Scientist: An aspartate near the end of a helix, offering both its side chain and its backbone for hydrogen bonds, marks this site on the transcriptional repressor PagR from Peptoniphilus. The binder is a nanobody.

The target sequence is: MKKKIDKLENTAELLKVMAHPIRLRIVKNLIDNGPANVGSMQAKFHIPQPTVSSHLGKLRRAGILIANRNGTEIYYKVENEFILRLAKTLFKN

The starting nanobody is: EVQLVESGGGLVQPGGSLRLSCAASGFTISYSDVIGWVRRAPGKGEELVARLNILLGSTSYADSVKGRFTISADISKNTAYLQMNSLRVEDTAVYYCAKGSLFQPIGIGSFQYWGQGTLVTVSS

Co-folded model of the target and the binder:
Amino acid sequence: MKKKIDKLENTAELLKVMAHPIRLRIVKNLIDNGPANVGSMQAKFHIPQPTVSSHLGKLRRAGILIANRNGTEIYYKVENEFILRLAKTLFKN
Amino acid sequence: EVQLVESGGGLVQPGGSLRLSCAASGFTISYSDVIGWVRRAPGKGEELVARLNILLGSTSYADSVKGRFTISADISKNTAYLQMNSLRVEDTAVYYCAKGSLFQPIGIGSFQYWGQGTLVTVSS
């Protein structure tokens, strides 16, 4: 009983974190174009780096994306299967 | 065992059209796949002309071919396509089909499997 309630609360939190235009753009871009660092997303979205970093942090803490170090840069990507399935519903033409 | 086989190349006059096919064997095209068409013109390097994200159905094109080329896939036939319209002499090249993963960055270096290539010659 409590396990189902906890799962729904986790799902609701995931949906709440996804419910932001910049975060949706980040998730879509990472799925469309593969792993990316902050600088490339800042340049692509024309959004200040601190703003992009803040949204990436929220997405990472919620488990929507992961961060990997590659040399001196940190790259973010989406590997979460639930998020990939949701993205297909949300973003597929 | 994993293979991509291109077909549909040939000689065509400027302004003409061709459709290239890329038949996959040894694997099934899946939602995590990215399909690309890369060309190599005489005396030039490789150019990624078209890219298809299977999961989202989204596409991107080199500026040199935008509006003229269309990438697509028919999953039921395990085949990708490149429709080339309004062909120009500068489109003459060997065209390669390539497969990568949505978990890799965009770029020619990220493609894991490549076909043998099919020659397209655009000439009067």

How do they meet?

Colleague: All the structures and outcomes here are predicted by computation, and none is measured. Numbering runs sequentially along each chain, with no antibody scheme. That aspartate is target Asp32, which receives hydrogen bonds from the nanobody's CDR2 loop. CDR1 reaches target Glu81, while CDR3 lies against target Asn33, Pro35, Glu79 and Leu84. The starting design is the reference until a better variant replaces it.

Scientist: What do Leu56Arg and Phe103Val do in the binder?

Colleague: The modelled interface deteriorates sharply, and no reliable pose emerges. In the reference, CDR2's Leu56 rests against target Ile31, Asp32, Ala87 and Phe91, and CDR3's Phe103 covers target Glu79 and Leu84. Arginine brings charge to a largely nonpolar patch, and valine has less reach than the ring. Either could be responsible.

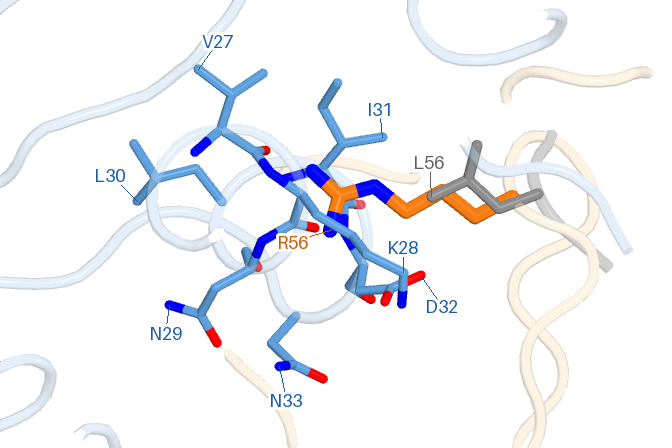
Leu56Arg is overlaid on the reference pose near target Ile31 and Asp32, with the old side chain gray, the new one orange and target residues blue. These views use one predicted model apiece and draw its polar contacts as dashes; the text follows the consensus of the predictions, so the two can differ.

Scientist: And Asn53Tyr by itself?

Colleague: It causes a large deterioration. Asn53, in CDR2, hydrogen bonds to the backbone of target Ile31 and Asp32. With tyrosine the nanobody cannot be placed with confidence, perhaps because the ring needs more room than there is beside that backbone.

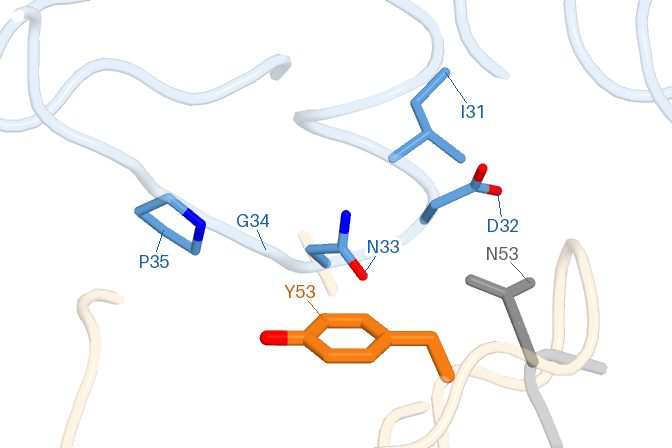
Asn53Tyr is shown beside target Ile31, Asp32 and Asn33.

Scientist: What about Leu102Ile in CDR3?

Colleague: The modelled interface improves. Leucine only grazes target Leu30, Ile31, Gly34 and Pro35, whereas isoleucine settles against target Leu84. The two side chains are equal in size, so branching nearer the backbone probably gives a better fit to this nonpolar surface. This variant becomes the reference.

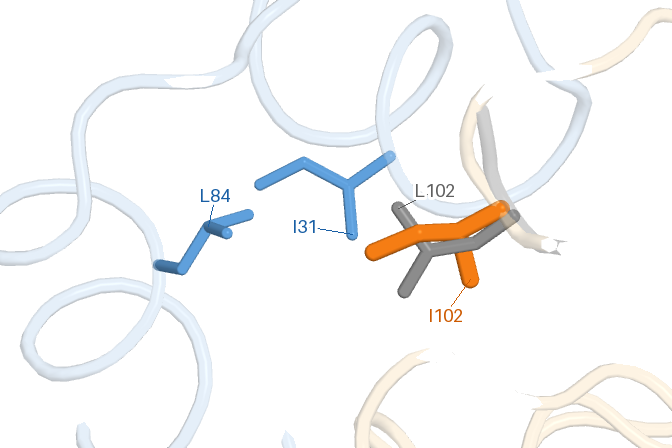
Leu102Ile is shown with target Ile31 and Leu84.

Scientist: How does Ser58Asn with Ile106Glu compare?

Colleague: The interface deteriorates severely in the model, leaving the pose uncertain. Ser58 in CDR2 normally hydrogen bonds to target Asp32. Ile106 in CDR3 lies against target Asn33, and their backbones share a hydrogen bond. Glutamate may disturb that packing by adding charge, but its effect is not separated from the asparagine's.

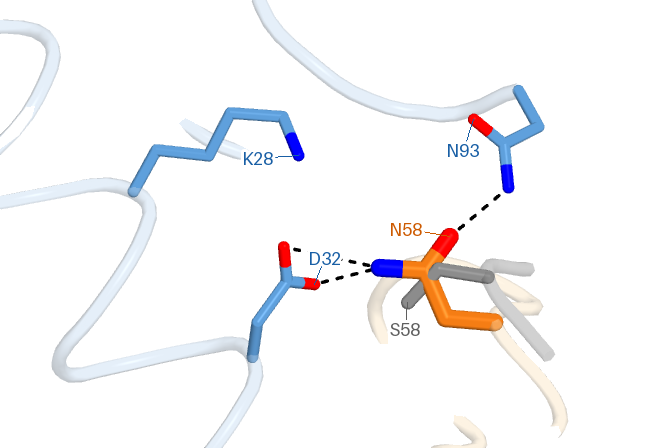
Ser58Asn appears with target Lys28, Asp32 and Asn93.

Scientist: Suppose the mutations are Tyr31Asn and Phe103Tyr.

Colleague: The modelled interface is essentially unchanged, so the reference stays. In CDR1, Tyr31 gives up its hydrogen bond to target Glu81, and the asparagine merely brushes target Lys88. Tyr103 covers target Glu79 and Leu84 as phenylalanine does. Unless the effects cancel, this suggests that the lost bond is dispensable and the added hydroxyl tolerated.

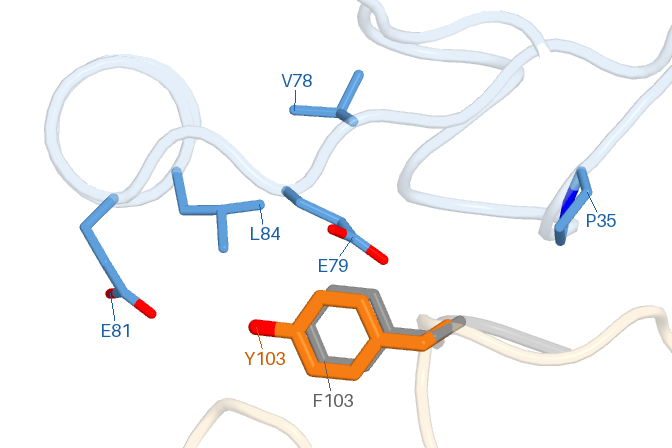
Phe103Tyr is drawn with target Glu79, Glu81 and Leu84.

Scientist: What happens with Ser58Asn and Gln104Met?

Colleague: The modelled interface deteriorates. Asn58 keeps the hydrogen bond to target Asp32 and adds one to target Asn93. In CDR3, Met104 skims target Asn33, Gly34 and Pro35 just as glutamine does. These contacts do not explain the decline, and they show that an extra hydrogen bond need not mean a better design.

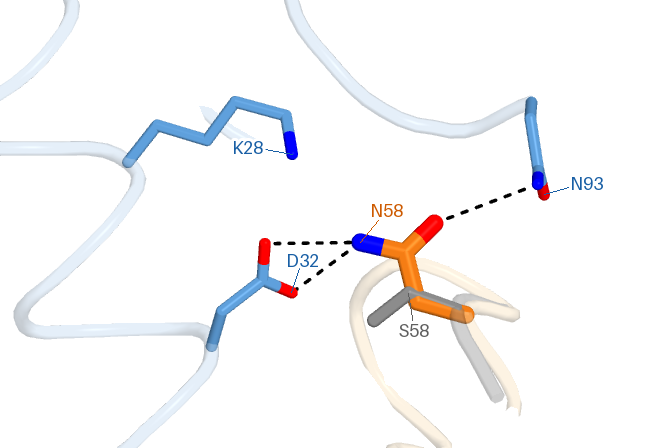
Ser58Asn is shown near target Asp32 and Asn93.

Scientist: And Arg51Leu together with Asn53His?

Colleague: There is a steep deterioration, with no dependable pose. Both original CDR2 residues hydrogen bond to the target backbone, Arg51 at Asp32 and Asn53 at Ile31 and Asp32. A leucine side chain cannot make such a bond, and histidine puts another ring at position 53. Lost bonding and crowding are both plausible causes.

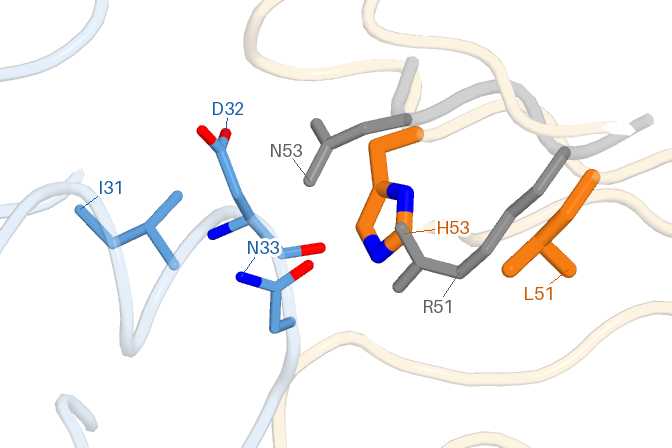
Arg51Leu and Asn53His appear beside target Ile31, Asp32 and Asn33.

Scientist: How do Asn53Leu and Ile54Thr fare?

Colleague: The modelled interface deteriorates greatly, and the nanobody's placement is unresolved. Leucine cannot reproduce Asn53's bonds to the target backbone and is somewhat bulkier. Its CDR2 neighbour Ile54 has only a glancing contact with target Lys92, but may help shape the loop, so threonine could also contribute.

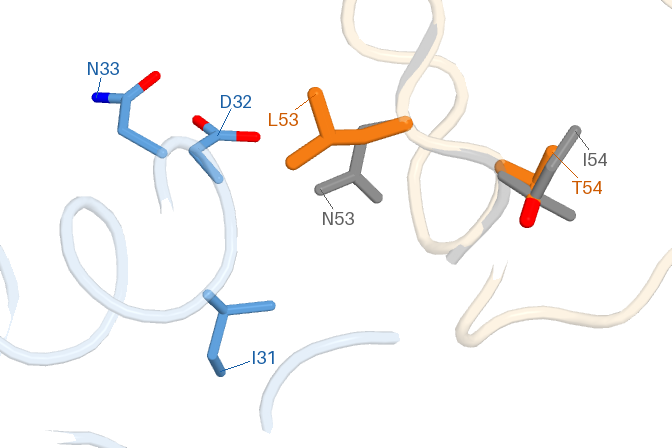
Asn53Leu and Ile54Thr are overlaid on the reference pose near target Ile31, Asp32 and Asn33.

Scientist: What comes of Ser58Tyr with Ile102Met?

Colleague: A large deterioration, without a trustworthy pose. Tyrosine replaces the small serine that bonds to target Asp32, and flexible methionine replaces the branched isoleucine against target Leu84. Tyrosine's hydroxyl sits much farther out and may overshoot the aspartate, while methionine may fit less snugly.

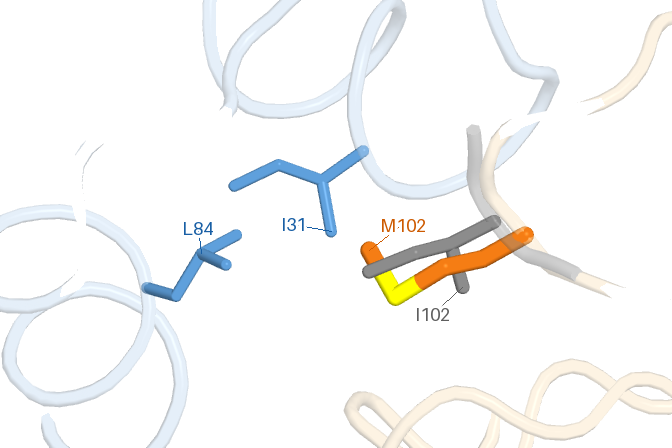
Ile102Met is drawn with target Ile31 and Leu84.

Scientist: Take Arg51Tyr and Leu55Asp, both in CDR2.

Colleague: Together they make the modelled interface deteriorate badly, and no clear pose forms. In the reference, Arg51 reaches the backbone of target Asp32, and Leu55 leans on target Leu84 and Lys88. Aspartate might seem a partner for that lysine, but it probably suits Leu84 and the lysine's hydrocarbon stem poorly. Tyrosine may also miss arginine's bond.

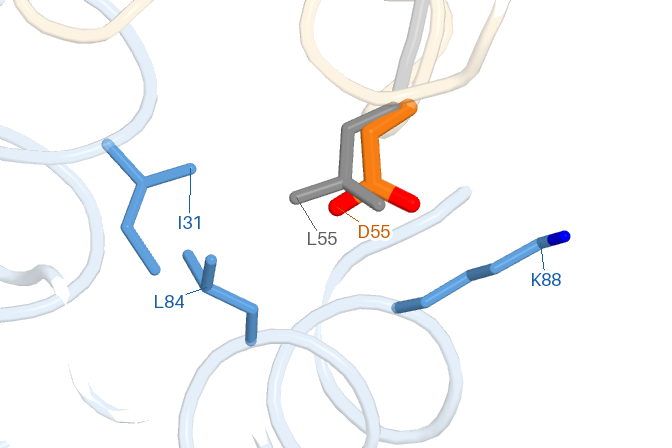
Leu55Asp is overlaid on the reference pose beside target Ile31, Leu84 and Lys88.

Scientist: What if the changes are Leu55Phe and Phe103Leu?

Colleague: The modelled interface again deteriorates sharply, with the pose left in doubt. Both original residues touch target Leu84, with Leu55 also meeting target Lys88 and Phe103 target Glu79. The exchange keeps both positions hydrophobic, so shape apparently matters at one or both.

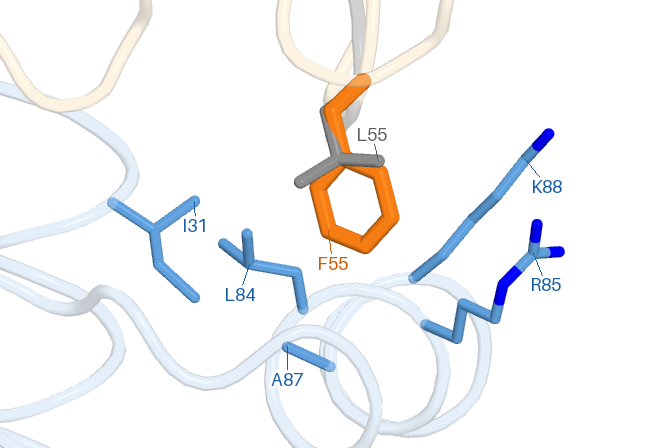
Leu55Phe appears with target Leu84, Ala87 and Lys88.

Scientist: And Leu56Asp alone?

Colleague: That is enough for a severe deterioration, and the model offers no convincing pose. Leu56 sits against target Ile31, Asp32 and Phe91. Aspartate removes nonpolar surface and would bring a negative charge near that of Asp32, so poor packing and repulsion are likely explanations.

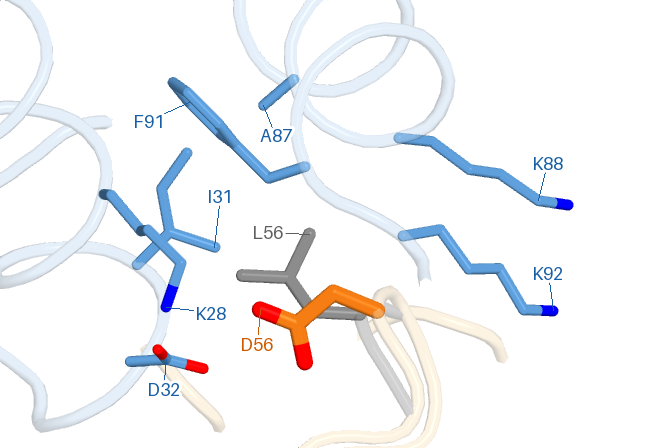
Leu56Asp is overlaid on the reference pose among target Ile31, Asp32 and Phe91.

Scientist: How about Leu56Gln with Ser58His?

Colleague: The modelled interface deteriorates heavily, and its geometry becomes uncertain. Glutamine is uncharged but still polar where Leu56 meets target Ile31 and Phe91. Histidine may be too bulky where Ser58 bonds to target Asp32. The pair cannot tell us which matters more.

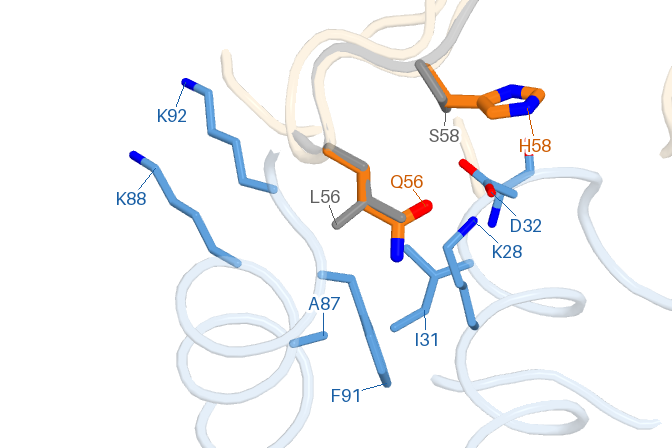
Leu56Gln and Ser58His are overlaid on the reference pose near target Ile31, Asp32 and Phe91.

Scientist: What do Gln104Trp and Ile106Asn do in CDR3?

Colleague: The interface deteriorates in the model. Despite its size, Trp104 only brushes target Gly34 and Pro35, staying as peripheral as glutamine. Asn106 still rests against target Asn33 and hydrogen bonds to its backbone and side chain. The contacts give no clear reason for the loss.

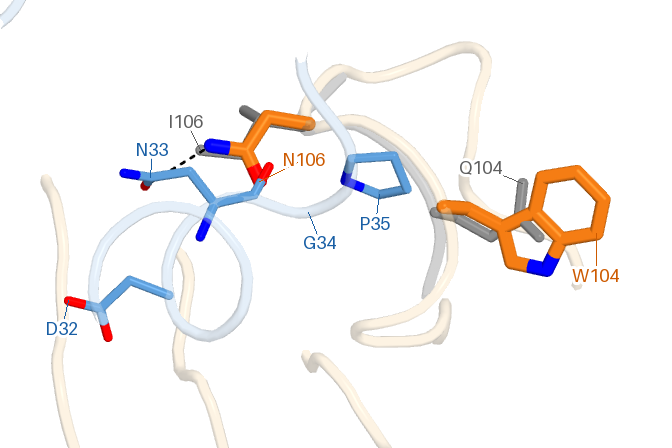
Gln104Trp and Ile106Asn are shown with target Asn33, Gly34 and Pro35.

Scientist: And Tyr31Glu with Ser32Tyr in CDR1?

Colleague: With these the modelled interface improves, and both join the reference. Binder position 31 trades its hydrogen bond with target Glu81 for a salt bridge to target Lys88. Binder Ser32 has no steady contact, but Tyr32 hydrogen bonds to target Glu81 and lies against it and Leu84. The loop thus keeps a partner for Glu81 while adding a charge pair and packing, which plausibly explains the joint gain.

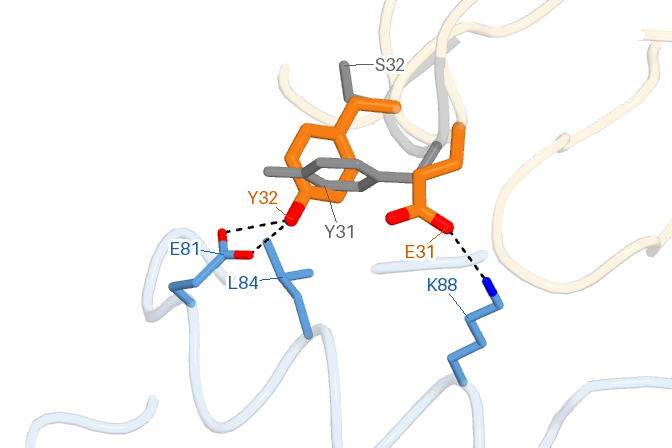
Tyr31Glu and Ser32Tyr are drawn with target Glu81, Leu84 and Lys88.

Scientist: Where do Asn53Val and Ile106Ala lead?

Colleague: To an improvement in the modelled interface, so both are carried forward. Val53 gives up asparagine's bonds to the target backbone and rests against target Asp32. Ala106 keeps the packing on target Asn33 and shows a backbone hydrogen bond with it that the preceding reference lacks. Elsewhere, binder Ile102 gains contact with target Ile31, and binder Leu56 loses contact with target Asp32. Compact valine may fit where tyrosine, histidine and leucine are too large, though neither mutation can take the credit alone.

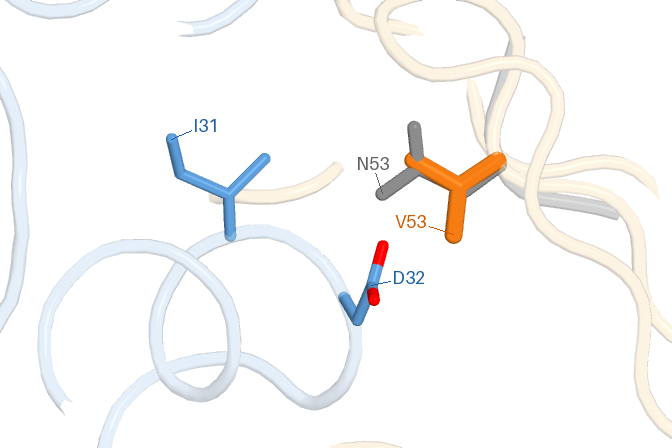
Asn53Val appears beside target Ile31 and Asp32.

Scientist: What about Phe103Ser and Pro105Ile?

Colleague: The modelled interface deteriorates greatly. Ser103 loses the ring's packing on target Glu79 and Leu84 and only grazes target Pro35 and Lys77. Ile105 presses against target Pro35 and Tyr75, where proline makes just light contact around Pro35, but binder Ala106 loses both its bond and its packing with target Asn33. Removing the aromatic ring and the rigid proline together may shift CDR3.

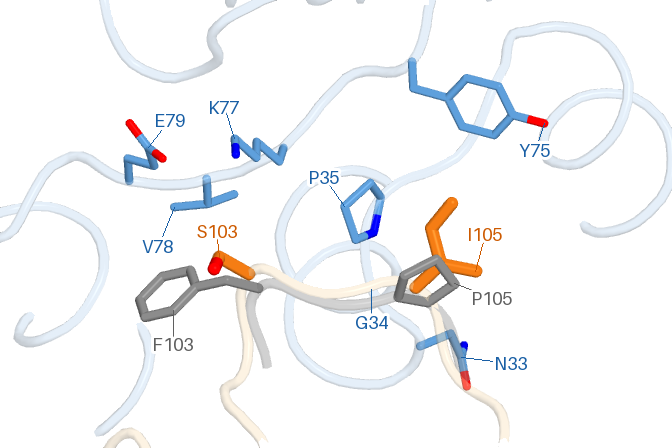
Phe103Ser and Pro105Ile are shown with target Pro35, Tyr75, Lys77 and Glu79.

Scientist: How does Leu56Phe with Ala106Asn compare?

Colleague: Here the modelled interface deteriorates. Phe56 keeps leucine's contacts with target Ile31, Ala87 and Phe91, adds target Asp32 and Lys88, and makes a backbone hydrogen bond with target Asn93. Asn106 retains alanine's interactions with target Asn33. However, binder Leu55 comes away from target Leu84. The larger ring may displace its neighbour, although Asn106 could contribute, since both variants containing it decline.

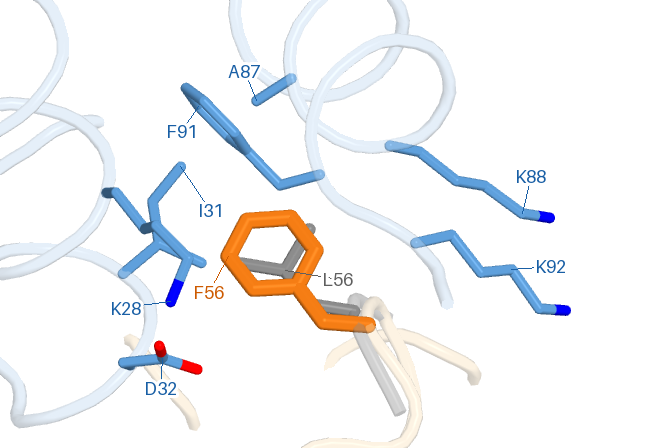
Leu56Phe is drawn among target Ile31, Asp32, Ala87, Lys88 and Phe91.

Scientist: Which design stands highest overall?

Colleague: The one carrying Tyr31Glu, Ser32Tyr, Asn53Val, Leu102Ile and Ile106Ala. Its modelled interface is confidently predicted and greatly improved over the start.

Its sequence is: EVQLVESGGGLVQPGGSLRLSCAASGFTISEYDVIGWVRRAPGKGEELVARLVILLGSTSYADSVKGRFTISADISKNTAYLQMNSLRVEDTAVYYCAKGSIFQPAGIGSFQYWGQGTLVTVSS

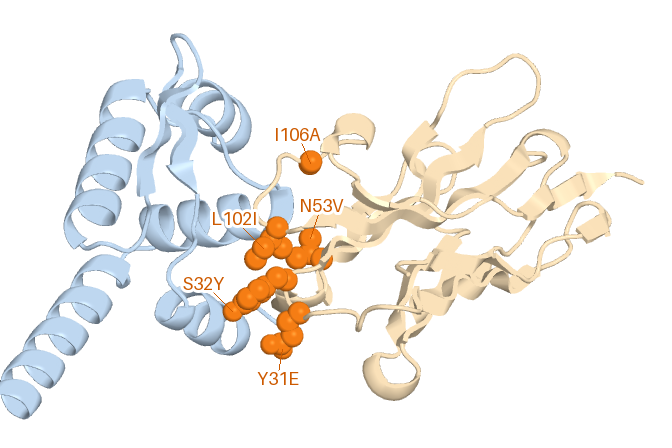
The whole complex shows the target in pale blue and the binder in pale orange, with side chains that differ from the start as orange spheres.

Scientist: So what does this target want from a binder?

Colleague: The predictions favor closely fitted hydrophobic side chains over target Ile31, Leu84, Ala87 and Phe91: leucines at binder positions 55 and 56, isoleucine at 102, and an aromatic ring at 103. Around target Asp32 they favor binder Arg51 bonding to the backbone, a small hydrogen-bonding Ser58 and a compact residue at 53. Valine there does best in company with Ala106, whose backbone pairs with target Asn33. In CDR1, Glu31 and Tyr32 together suit target Lys88, Glu81 and Leu84.

They disfavor aspartate at binder position 56 and tyrosine at 53 most directly. Paired mutations also caution against other polar residues in the hydrophobic patch, larger side chains at 55, 56 or 58, replacing Arg51, and losing the ring at 103. Added hydrogen bonds do not reliably help, and the predictions appear to favor side chains that preserve the fit of their neighbours.